# Designing a Minibinder Against a Bacterial 3-Keto-Disaccharide Hydrolase Domain Protein

## The target and its site

The target was a 3-keto-disaccharide hydrolase domain-containing protein from Bacteria; the sequence used may be only one domain of it. The binder was a minibinder of 66 residues. Every structure and every outcome described here was computed, not measured, so whether any of these designs really binds is unknown.

Target sequence: MLRNVLSWGAAVVALGMVWTATATVPGDDEGFTPLFNGNDLTGWTTFLDPNKSATPEEIWSIKDGVIRCEGTVNGYLITTDEYENYVLKLEWRWPDPKVGNSGVFVHVVGPDMIWPKGVEAQLQNGRAGDFWLVGDFKLDVDPARRDPRVGRHYFRMKEGVEKPNGEWNTYEITCKGDKITLVINGVLVNQGEKAELTKGKILLQSEGAPIEFRNIKIKKLD

Starting binder sequence: MEKTEKEKLDDLFAFQFSNILQKAYGVKPEDIENSDLSEEEKSGVFMAVFDVASEAYPEYKELNFA

Predicted complex (target, then binder):
Amino acid sequence: MLRNVLSWGAAVVALGMVWTATATVPGDDEGFTPLFNGNDLTGWTTFLDPNKSATPEEIWSIKDGVIRCEGTVNGYLITTDEYENYVLKLEWRWPDPKVGNSGVFVHVVGPDMIWPKGVEAQLQNGRAGDFWLVGDFKLDVDPARRDPRVGRHYFRMKEGVEKPNGEWNTYEITCKGDKITLVINGVLVNQGEKAELTKGKILLQSEGAPIEFRNIKIKKLD
Amino acid sequence: MEKTEKEKLDDLFAFQFSNILQKAYGVKPEDIENSDLSEEEKSGVFMAVFDVASEAYPEYKELNFA
């Protein structure tokens, strides 16, 4: 019965062939433009807690197309432009096996502060894909997923979607009209509708632990 | 060298607790302490935020709660 090697040999070849076929059609990346250019923070600004004596360069650095956030001072990296009707894709990982918190905010408005009004797509290790409605941002999310401990936190639909620490995860965040949809590693994990604002800036949090980002890109929707 | 592992973890937890409180309620810990909430209400808020914040640092729970 080791002739199931044939099923394996076919599976290896099939995986190789399937892999080759799928590798030549990256259709899900069609229409995306870089939001991060891979070299510097052109198109972004920083804000750090004014009560701390850290420079942006101490918190945010770039090496080999990867943004490294040290996380030691509350703050963020935020787009200079506002966006509306888009798909945002980015990759993140926790380079340290002992992990913490960060997030991606969308529809960010108002002055620089800790923390500005917007919708957080959570990155906290073990909670990636939760919503936080920061600054009383109104978004309708399934009330069954509301955290009864704190009313502005909504749990993700699916658990166990993150890759092991040190490995890259993919976040796909769709903002279309008043709807927001979160997909992690190809899995739908959260959705909301009736966002009170549909246009705003995008930010990445520095919030306690080292985190890395890469391949941040955006596709405008009509 | 400068800080023990426990001291580093305590600092990280305090950092997270404050951040969760600010995200959930828009206030700092001292604002709750100085509010007109009853002591039971203050304790309830702090316990809820503590529970949420500790999920980011499971090691903190293990070191500080048996």

The modelled site drew on both strands and loops. Two target tryptophans, Trp115 and Trp132, offered broad aromatic surfaces. Around them lay the acids Glu120 and Glu207, the polar residues Asn74, Asn101 and Gln124, and the basic residues Arg127, Arg149 and Arg152.

The starting binder met this surface mainly with two helices. Helix 1 covered the tryptophans, the acids and the polar residues, while helix 3 lay largely against Arg149. Each mutant was built from the current lead and compared with it, and its replacements were kept only if predicted binding grew stronger.

## p.Tyr57Phe + p.Glu59Tyr

Tyr57, in a loop of the binder, made only faint contact with the target's Val99, Gly100 and Gly208. Glu59, in helix 4, had no steady contact. The mutant was predicted to bind far more weakly, and the current lead stayed in place. The model gave no trustworthy placement for either new side chain. Phenylalanine lacks tyrosine's polar hydroxyl, which may have mattered, but such slight starting contacts do not explain so large a loss.

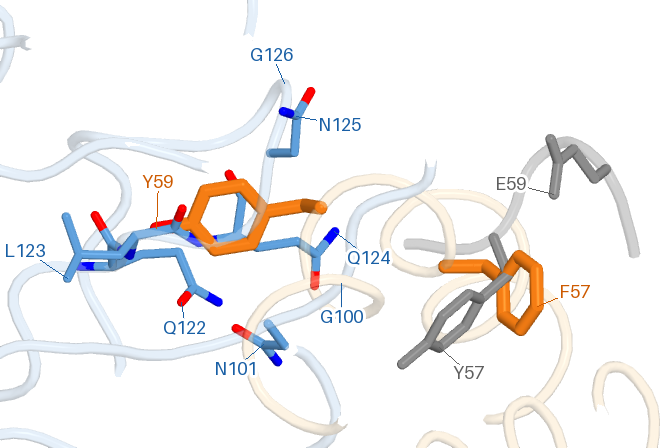
Close-up of p.Tyr57Phe and p.Glu59Tyr, laid onto the earlier pose near the target's Asn101, Gln122 and Gln124, with old side chains gray, new ones orange and target residues blue. These views use one predicted model apiece and draw its polar contacts as dashes; the description keeps to bonds found in a majority of the models.

## p.Ala24Glu + p.Lys28Asp + p.Ala48Gly + p.Tyr57Ser

Ala24, in helix 1, lay against the target's Val150, and its backbone hydrogen-bonded to Arg152. Ala48, in helix 3, rested on Arg149. Tyr57 again made faint loop contacts, and Lys28, also in a loop, touched nothing steadily. Together the four replacements were predicted to impair binding severely, so none was kept. With no dependable docked arrangement, the new contacts could not be read. One possible factor was the charged glutamate, poorly matched to nonpolar Val150.

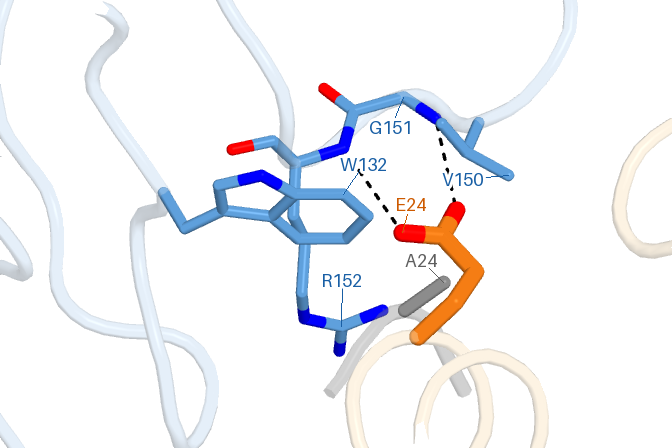
Close-up of p.Ala24Glu with the target's Trp132, Val150, Gly151 and Arg152.

## p.Glu5Lys + p.Glu55Asp

Both positions carried salt bridges: Glu5, in helix 1, with the target's Lys98, and Glu55, in helix 3, with Arg149. The first replacement reversed the charge; the second kept it on a shorter side chain. Predicted binding was much weaker, and the lead did not change. The predicted complex was too uncertain to show what replaced the old contacts. Repulsion between Lys5 and Lys98 may have contributed, though the mutant could not separate the two effects.

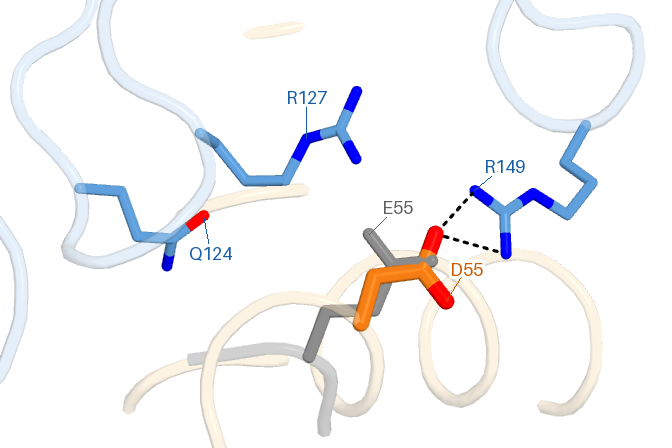
Close-up of p.Glu55Asp with the target's Gln124, Arg127 and Arg149.

## p.Ile20Val + p.Tyr25His + p.Ala48Phe + p.Ala56Gly

In helix 1, Ile20 sat against the target's Trp132, while Tyr25 only grazed Arg149 and Val150. In helix 3, Ala48 rested on Arg149 and Ala56 on Gln124. The mutant was predicted to destabilize the complex by a wide margin, leaving the current lead unchanged. No position kept a contact that could be trusted. Phenylalanine is much larger than alanine, so crowding at position 48 was one plausible cause among four changes.

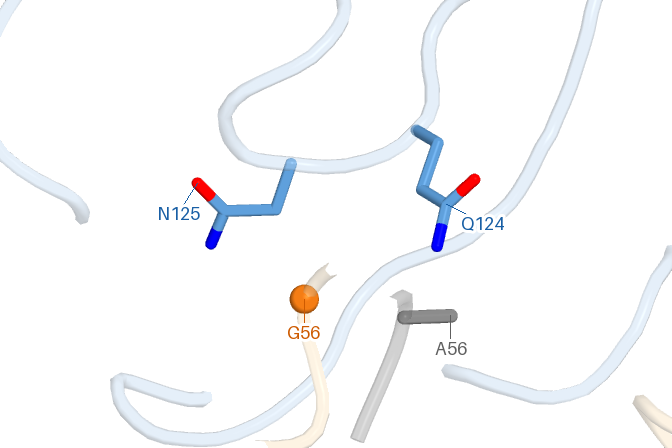
Close-up of p.Ala56Gly with the target's Gln124 and Asn125.

## p.Glu55Gln + p.Glu59Tyr

Glu55 formed its salt bridge with the target's Arg149, whereas Glu59 still had no steady partner. Glutamine is close to glutamate in size but carries no charge. Binding was predicted to be greatly impaired, and both replacements were dropped. The binder's position on the target was no longer clear. Loss of the negative charge opposite Arg149 offered a reasonable explanation, although p.Glu59Tyr may have shared the blame.

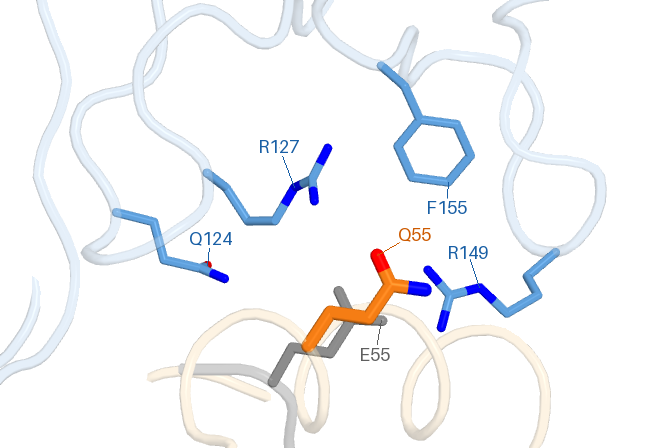
Close-up of p.Glu55Gln, laid onto the earlier pose, with the target's Gln124, Arg127, Arg149 and Phe155.

## p.Glu5Arg + p.Asn19Asp + p.Lys23Asp + p.Glu55Trp

This mutant altered four contacting positions. Glu5 paired with the target's Lys98 and Glu55 with Arg149. Asn19, in helix 1, hydrogen-bonded to Asn74 and Trp115 and also lay against Trp115 and Glu207. Lys23, a turn further along, covered Trp115 and Trp132 and formed salt bridges with Glu120 and Glu207. The mutant was predicted to bind far more weakly, and the lead was retained. None of the new contacts could be assigned. The two new aspartates probably met repulsion from the target's nearby acids.

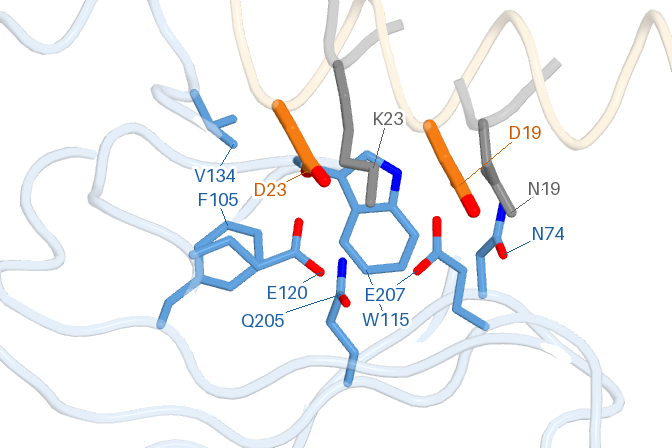
Close-up of p.Asn19Asp and p.Lys23Asp, laid onto the earlier pose, with the target's Asn74, Trp115, Glu120 and Glu207.

## p.Gln16Leu + p.Lys28Tyr

Gln16, in helix 1, lay on the target's Asn101 and hydrogen-bonded to both Asn101 and Gln124. Lys28, in the following loop, had no steady contact. The pair was predicted to weaken binding greatly, so the starting design remained the lead. The modelled interface could no longer be relied on. Leucine cannot form side-chain hydrogen bonds, which made it a likely poor match for this polar patch.

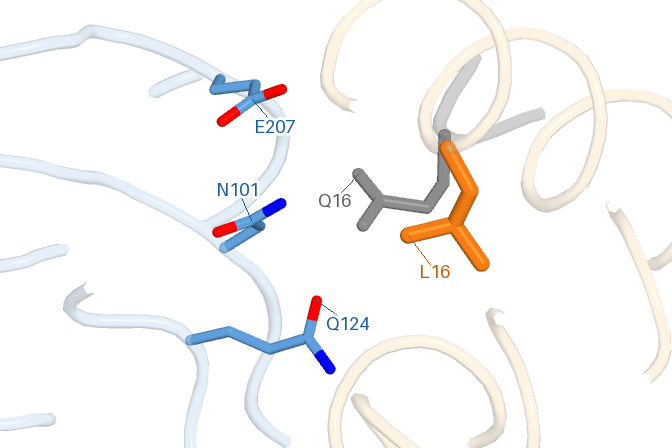
Close-up of p.Gln16Leu, laid onto the earlier pose, with the target's Asn101, Gln124 and Glu207.

## p.Phe15Ile + p.Gln16Lys

These neighbours in helix 1 both faced the target. Phe15 covered Val73, Asn74, Glu207 and Gly208, while Gln16 made the polar contacts just described. This time the complex was predicted to be far more stable, and the mutant became the current lead with both replacements carried forward.

Ile15 touched only Gly208, less than Phe15 had. Lys16 kept the contacts with Asn101 and Gln124 and added a salt bridge with Glu207. Elsewhere, the binder's Leu12 gained contacts with Val99 and Gly208, and Asn19 gained a hydrogen bond to Glu207. The salt bridge between Glu5 and Lys98 disappeared, so it was not essential to strong predicted binding. The new opposite-charge pairing probably helped, though the two replacements were not tested apart.

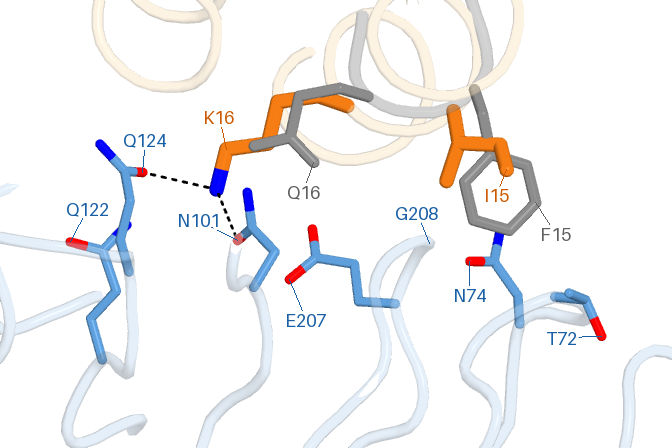
Close-up of p.Phe15Ile and p.Gln16Lys with the target's Asn74, Asn101, Gln124, Glu207 and Gly208.

## p.Glu33Leu + p.Glu62Lys

Glu33, in helix 2, and Glu62, in helix 4, both sat away from the target with no steady contacts. Predicted binding was nevertheless far weaker than the current lead's, and the pair was not kept. The new residues touched the target no more than the old ones had. The only recorded change was the loss of Leu12's contact with the target's Val99, which seemed too small to account for the result.

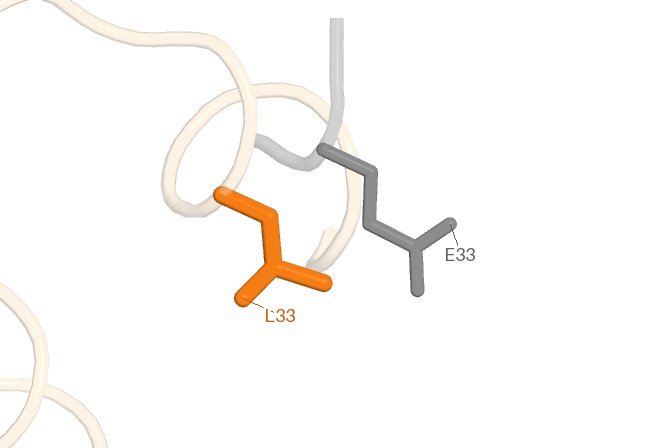
Close-up of p.Glu33Leu, with no target residue close enough to be drawn.

## p.Ala48Leu + p.Ala56His

Both alanines lay in helix 3, Ala48 against the target's Arg149 and Ala56 against Gln124. The two replacements brought in larger side chains. The mutant was predicted to impair binding strongly, and the lead held. The model could not place the binder convincingly. Added bulk in a close-fitting region was a plausible reason, but neither position was tested alone.

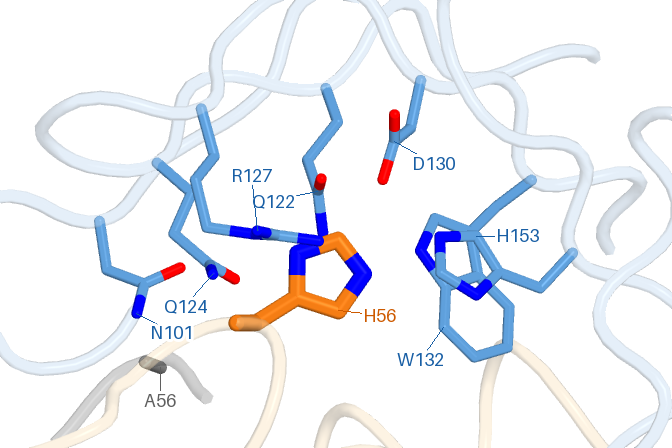
Close-up of p.Ala56His, laid onto the earlier pose, with the target's Asn101, Gln124, Arg127 and Trp132.

## p.Leu12Gln + p.Asp51Glu

Leu12, in helix 1, lay on the target's Val99, Gly208 and Ala209. Asp51, in helix 3, only skimmed Arg149 in this lead. Predicted binding dropped sharply, and neither replacement was adopted. What the new side chains touched remained unresolved. Polar glutamine probably suited the nonpolar surface near Val99 and Ala209 less well than leucine did.

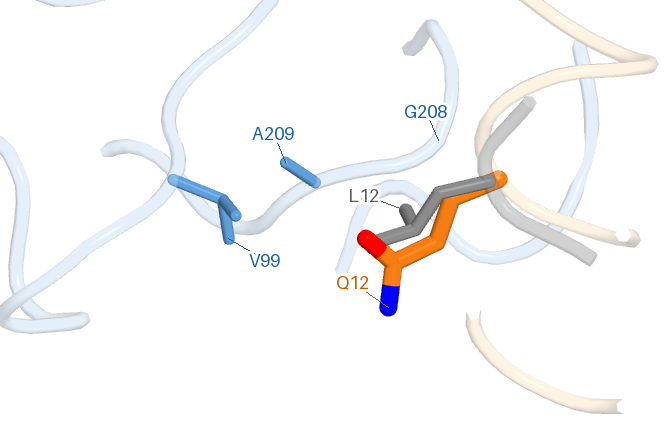
Close-up of p.Leu12Gln, laid onto the earlier pose, with the target's Val99, Gly208 and Ala209.

## p.Tyr25Phe + p.Asp51Glu + p.Val52Leu + p.Ala56Leu

Val52 and Ala56, in helix 3, were the firmer contacts here: Val52 met the target's Trp132, Arg149 and Val150, and Ala56 met Gln124. Tyr25 and Asp51 made only light contacts around Arg149. The mutant was predicted to destabilize the complex markedly, and all four replacements were discarded. No clear interface emerged. Several side chains had grown at once, so crowding along helix 3 was possible.

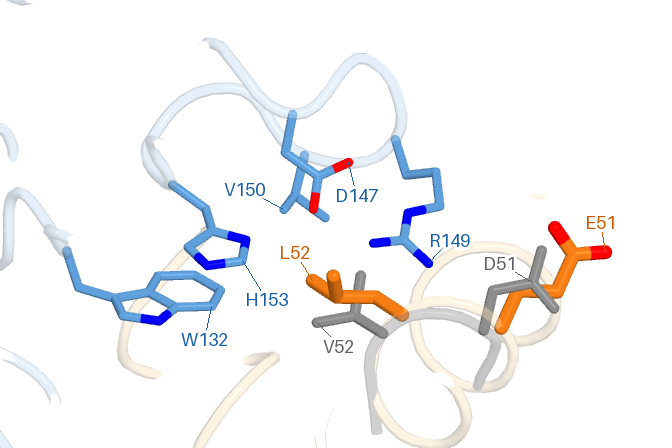
Close-up of p.Asp51Glu and p.Val52Leu, laid onto the earlier pose, with the target's Trp132, Arg149 and Val150.

## p.Asp10Glu + p.Ile15Met + p.Glu33Leu + p.Glu62Lys

Ile15 touched the target's Gly208; Asp10, also in helix 1, had no steady contact, nor did Glu33 or Glu62. The mutant was predicted to improve binding, by a clear but smaller step than the previous gain. It became the current lead, with all four replacements kept.

Met15 reached Asn74 and Glu207 instead of Gly208, while the other three positions still made no steady contact. Leu12 again lost Val99, so that loss alone did not decide the outcome. Since p.Glu33Leu + p.Glu62Lys had fared badly as a pair, the gain depended on p.Asp10Glu, p.Ile15Met or both. Methionine's long nonpolar side chain may have contributed.

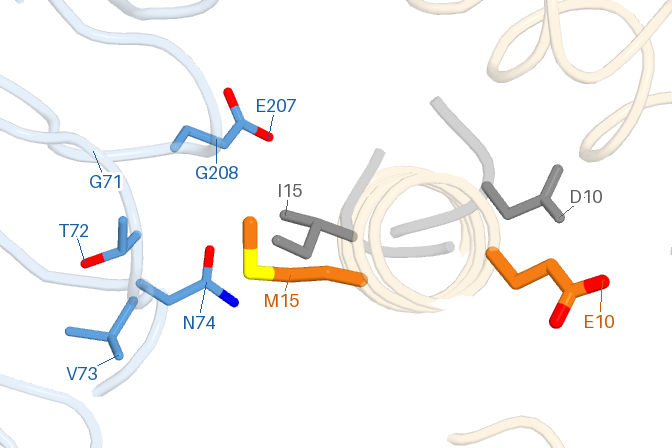
Close-up of p.Asp10Glu and p.Ile15Met with the target's Asn74, Glu207 and Gly208.

## p.Leu12Val + p.Met15Arg + p.Ala24Ile + p.Asp51Asn

Leu12 now touched the target's Gly208, Met15 lay on Asn74 and Glu207, and Ala24 sat against Val150. Asp51 both contacted Arg149 and formed a salt bridge with it. The mutant was predicted to bind much more weakly and was set aside. Its docking was too uncertain to interpret residue by residue. Neutral asparagine could not keep Asp51's salt bridge, a likely but unisolated cost.

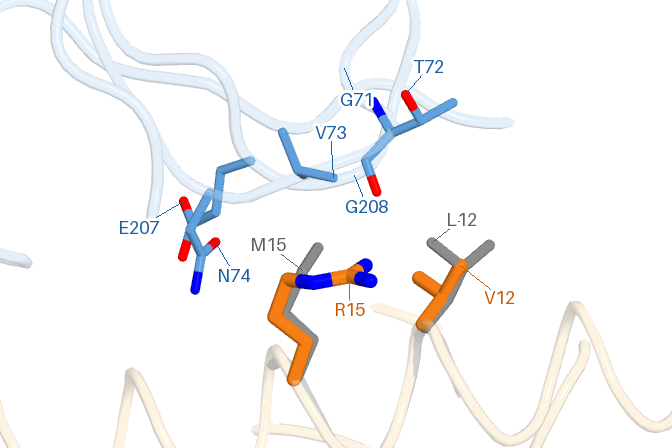
Close-up of p.Leu12Val and p.Met15Arg, laid onto the earlier pose, with the target's Asn74, Glu207 and Gly208.

## p.Leu12Thr + p.Lys23Trp

Leu12 touched the target's Gly208. Lys23 still spanned Trp115 and Trp132 while pairing with Glu120 and Glu207. Both replacements were predicted, together, to impair binding heavily, and the lead stood. No credible set of new contacts appeared. Tryptophan could in principle stack with aromatic neighbours, but it carries no positive charge to satisfy the two acids.

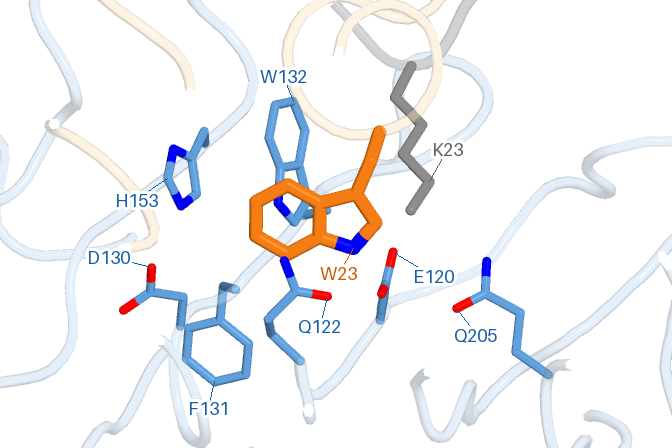
Close-up of p.Lys23Trp, laid onto the earlier pose, with the target's Glu120, Trp132 and Gln205.

## p.Lys16Glu + p.Tyr25Gln + p.Ala48Ser + p.Asp51Asn

Lys16 held the target's Asn101, Gln124 and Glu207, and Asp51 held Arg149. Ala48 also rested on Arg149, while Tyr25 brushed Arg149 and Arg152. Predicted binding became far weaker, and nothing was carried forward. The model lost any firm view of the interface. Glu16 would have placed a negative charge near Glu207, a probable source of repulsion.

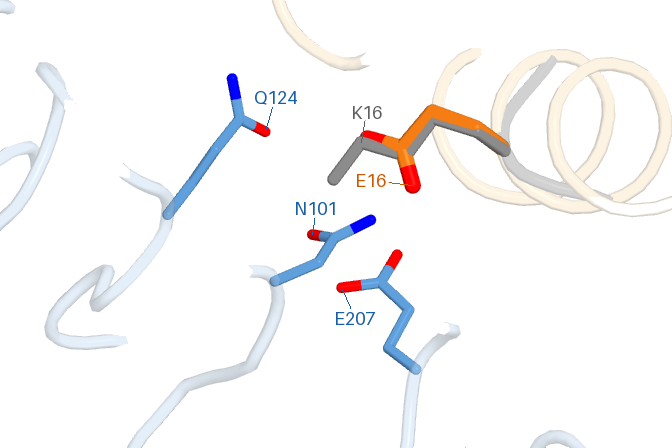
Close-up of p.Lys16Glu, laid onto the earlier pose, with the target's Asn101, Gln124 and Glu207.

## p.Lys16Arg + p.Asn19Gly + p.Gly26Lys + p.Glu55Arg

Lys16 kept its polar and charged contacts. Asn19 hydrogen-bonded to the target's Asn74, Trp115 and Glu207, and Glu55 formed salt bridges with Arg127 and Arg149. Gly26, in a loop, barely met Arg152. The mutant was predicted to bind far more weakly, so the lead was unchanged. Its binding arrangement was left undefined. Arg55 faced two target arginines, making charge repulsion a likely contributor.

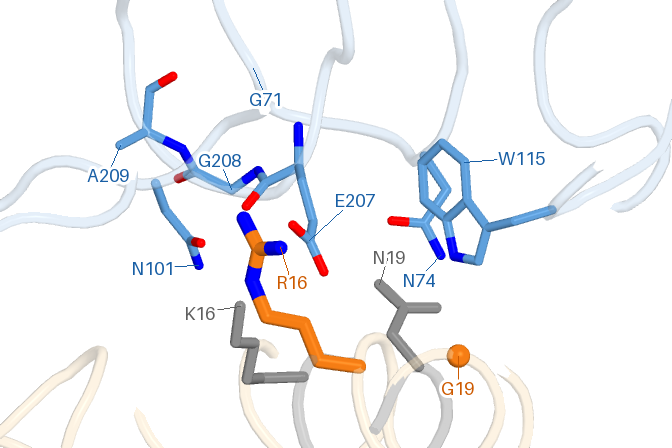
Close-up of p.Lys16Arg and p.Asn19Gly, laid onto the earlier pose, with the target's Asn74, Asn101, Trp115 and Glu207.

## p.Met15Leu + p.Ala24Glu + p.Ala48Gly + p.Ala56Gly

Met15 lay on the target's Asn74 and Glu207, Ala24 on Val150, Ala48 on Arg149 and Ala56 on Gln124. The mutant was predicted to weaken binding greatly, and the lead remained as it was.

Here the new contacts could be read. Glu24's side chain gained hydrogen bonds to the backbone of Gly151 and Arg152, yet Leu15, Gly48 and Gly56 made only slight contacts. Lys16 lost Asn101, and Asp51 lost its salt bridge with Arg149. The local gain at position 24 apparently did not offset these losses.

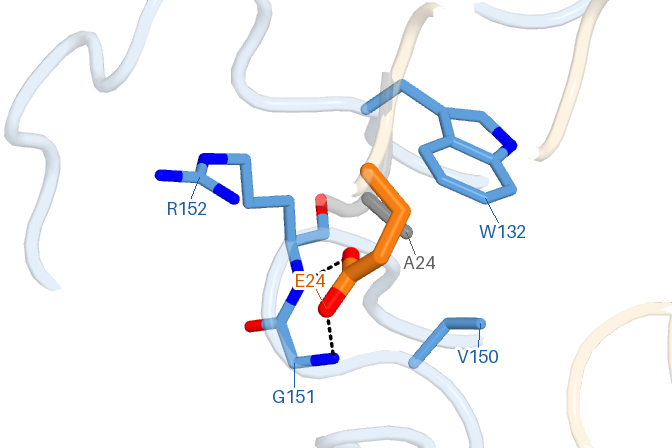
Close-up of p.Ala24Glu with the target's Trp132, Val150, Gly151 and Arg152.

## The final design

The best design overall was the mutant that introduced Glu10, Met15, Leu33 and Lys62, building on the earlier Lys16. Its predicted binding was far stronger than the starting design's.

Final binder sequence: MEKTEKEKLEDLFAMKFSNILQKAYGVKPEDILNSDLSEEEKSGVFMAVFDVASEAYPEYKKLNFA

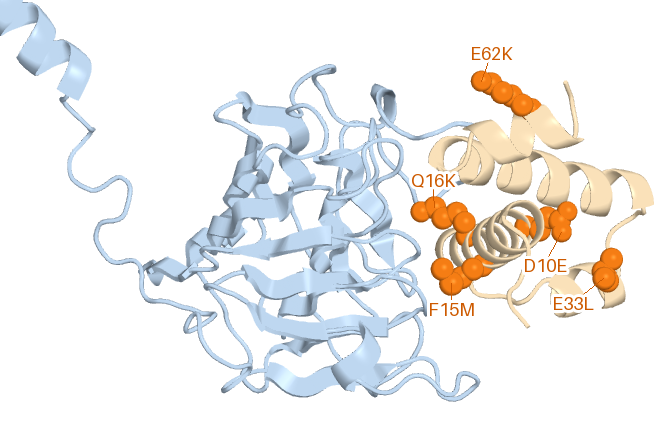
The whole final complex, with the target pale blue, the binder pale orange and side chains that differ from the start shown as orange spheres.

## What this target wanted from a binder

The predictions favored a helix 1 that combined nonpolar, polar and positively charged side chains. Lysine at 16 suited Asn101, Gln124 and Glu207, and lysine at 23 suited the tryptophans and their neighbouring acids. Positive charge alone was no guarantee, since arginine at 16 failed in company. Asparagine at 19, isoleucine at 20, leucine at 12 and methionine at 15 completed this face.

On helix 3, the predictions favored acids at 51 and 55 opposite Arg149, with Arg127 also within reach of 55. Valine at 52 and alanine at 48 and 56 filled the space between. Both larger and smaller replacements at the two alanines accompanied losses, as did every replacement of Ala24 in helix 1.

The clearest things to avoid were acids facing Glu120 and Glu207, and positive charge facing the arginines. These remained inferences, because no replacement was ever tested alone. The roles of positions 10, 33 and 62, which lacked steady target contacts, stayed unexplained.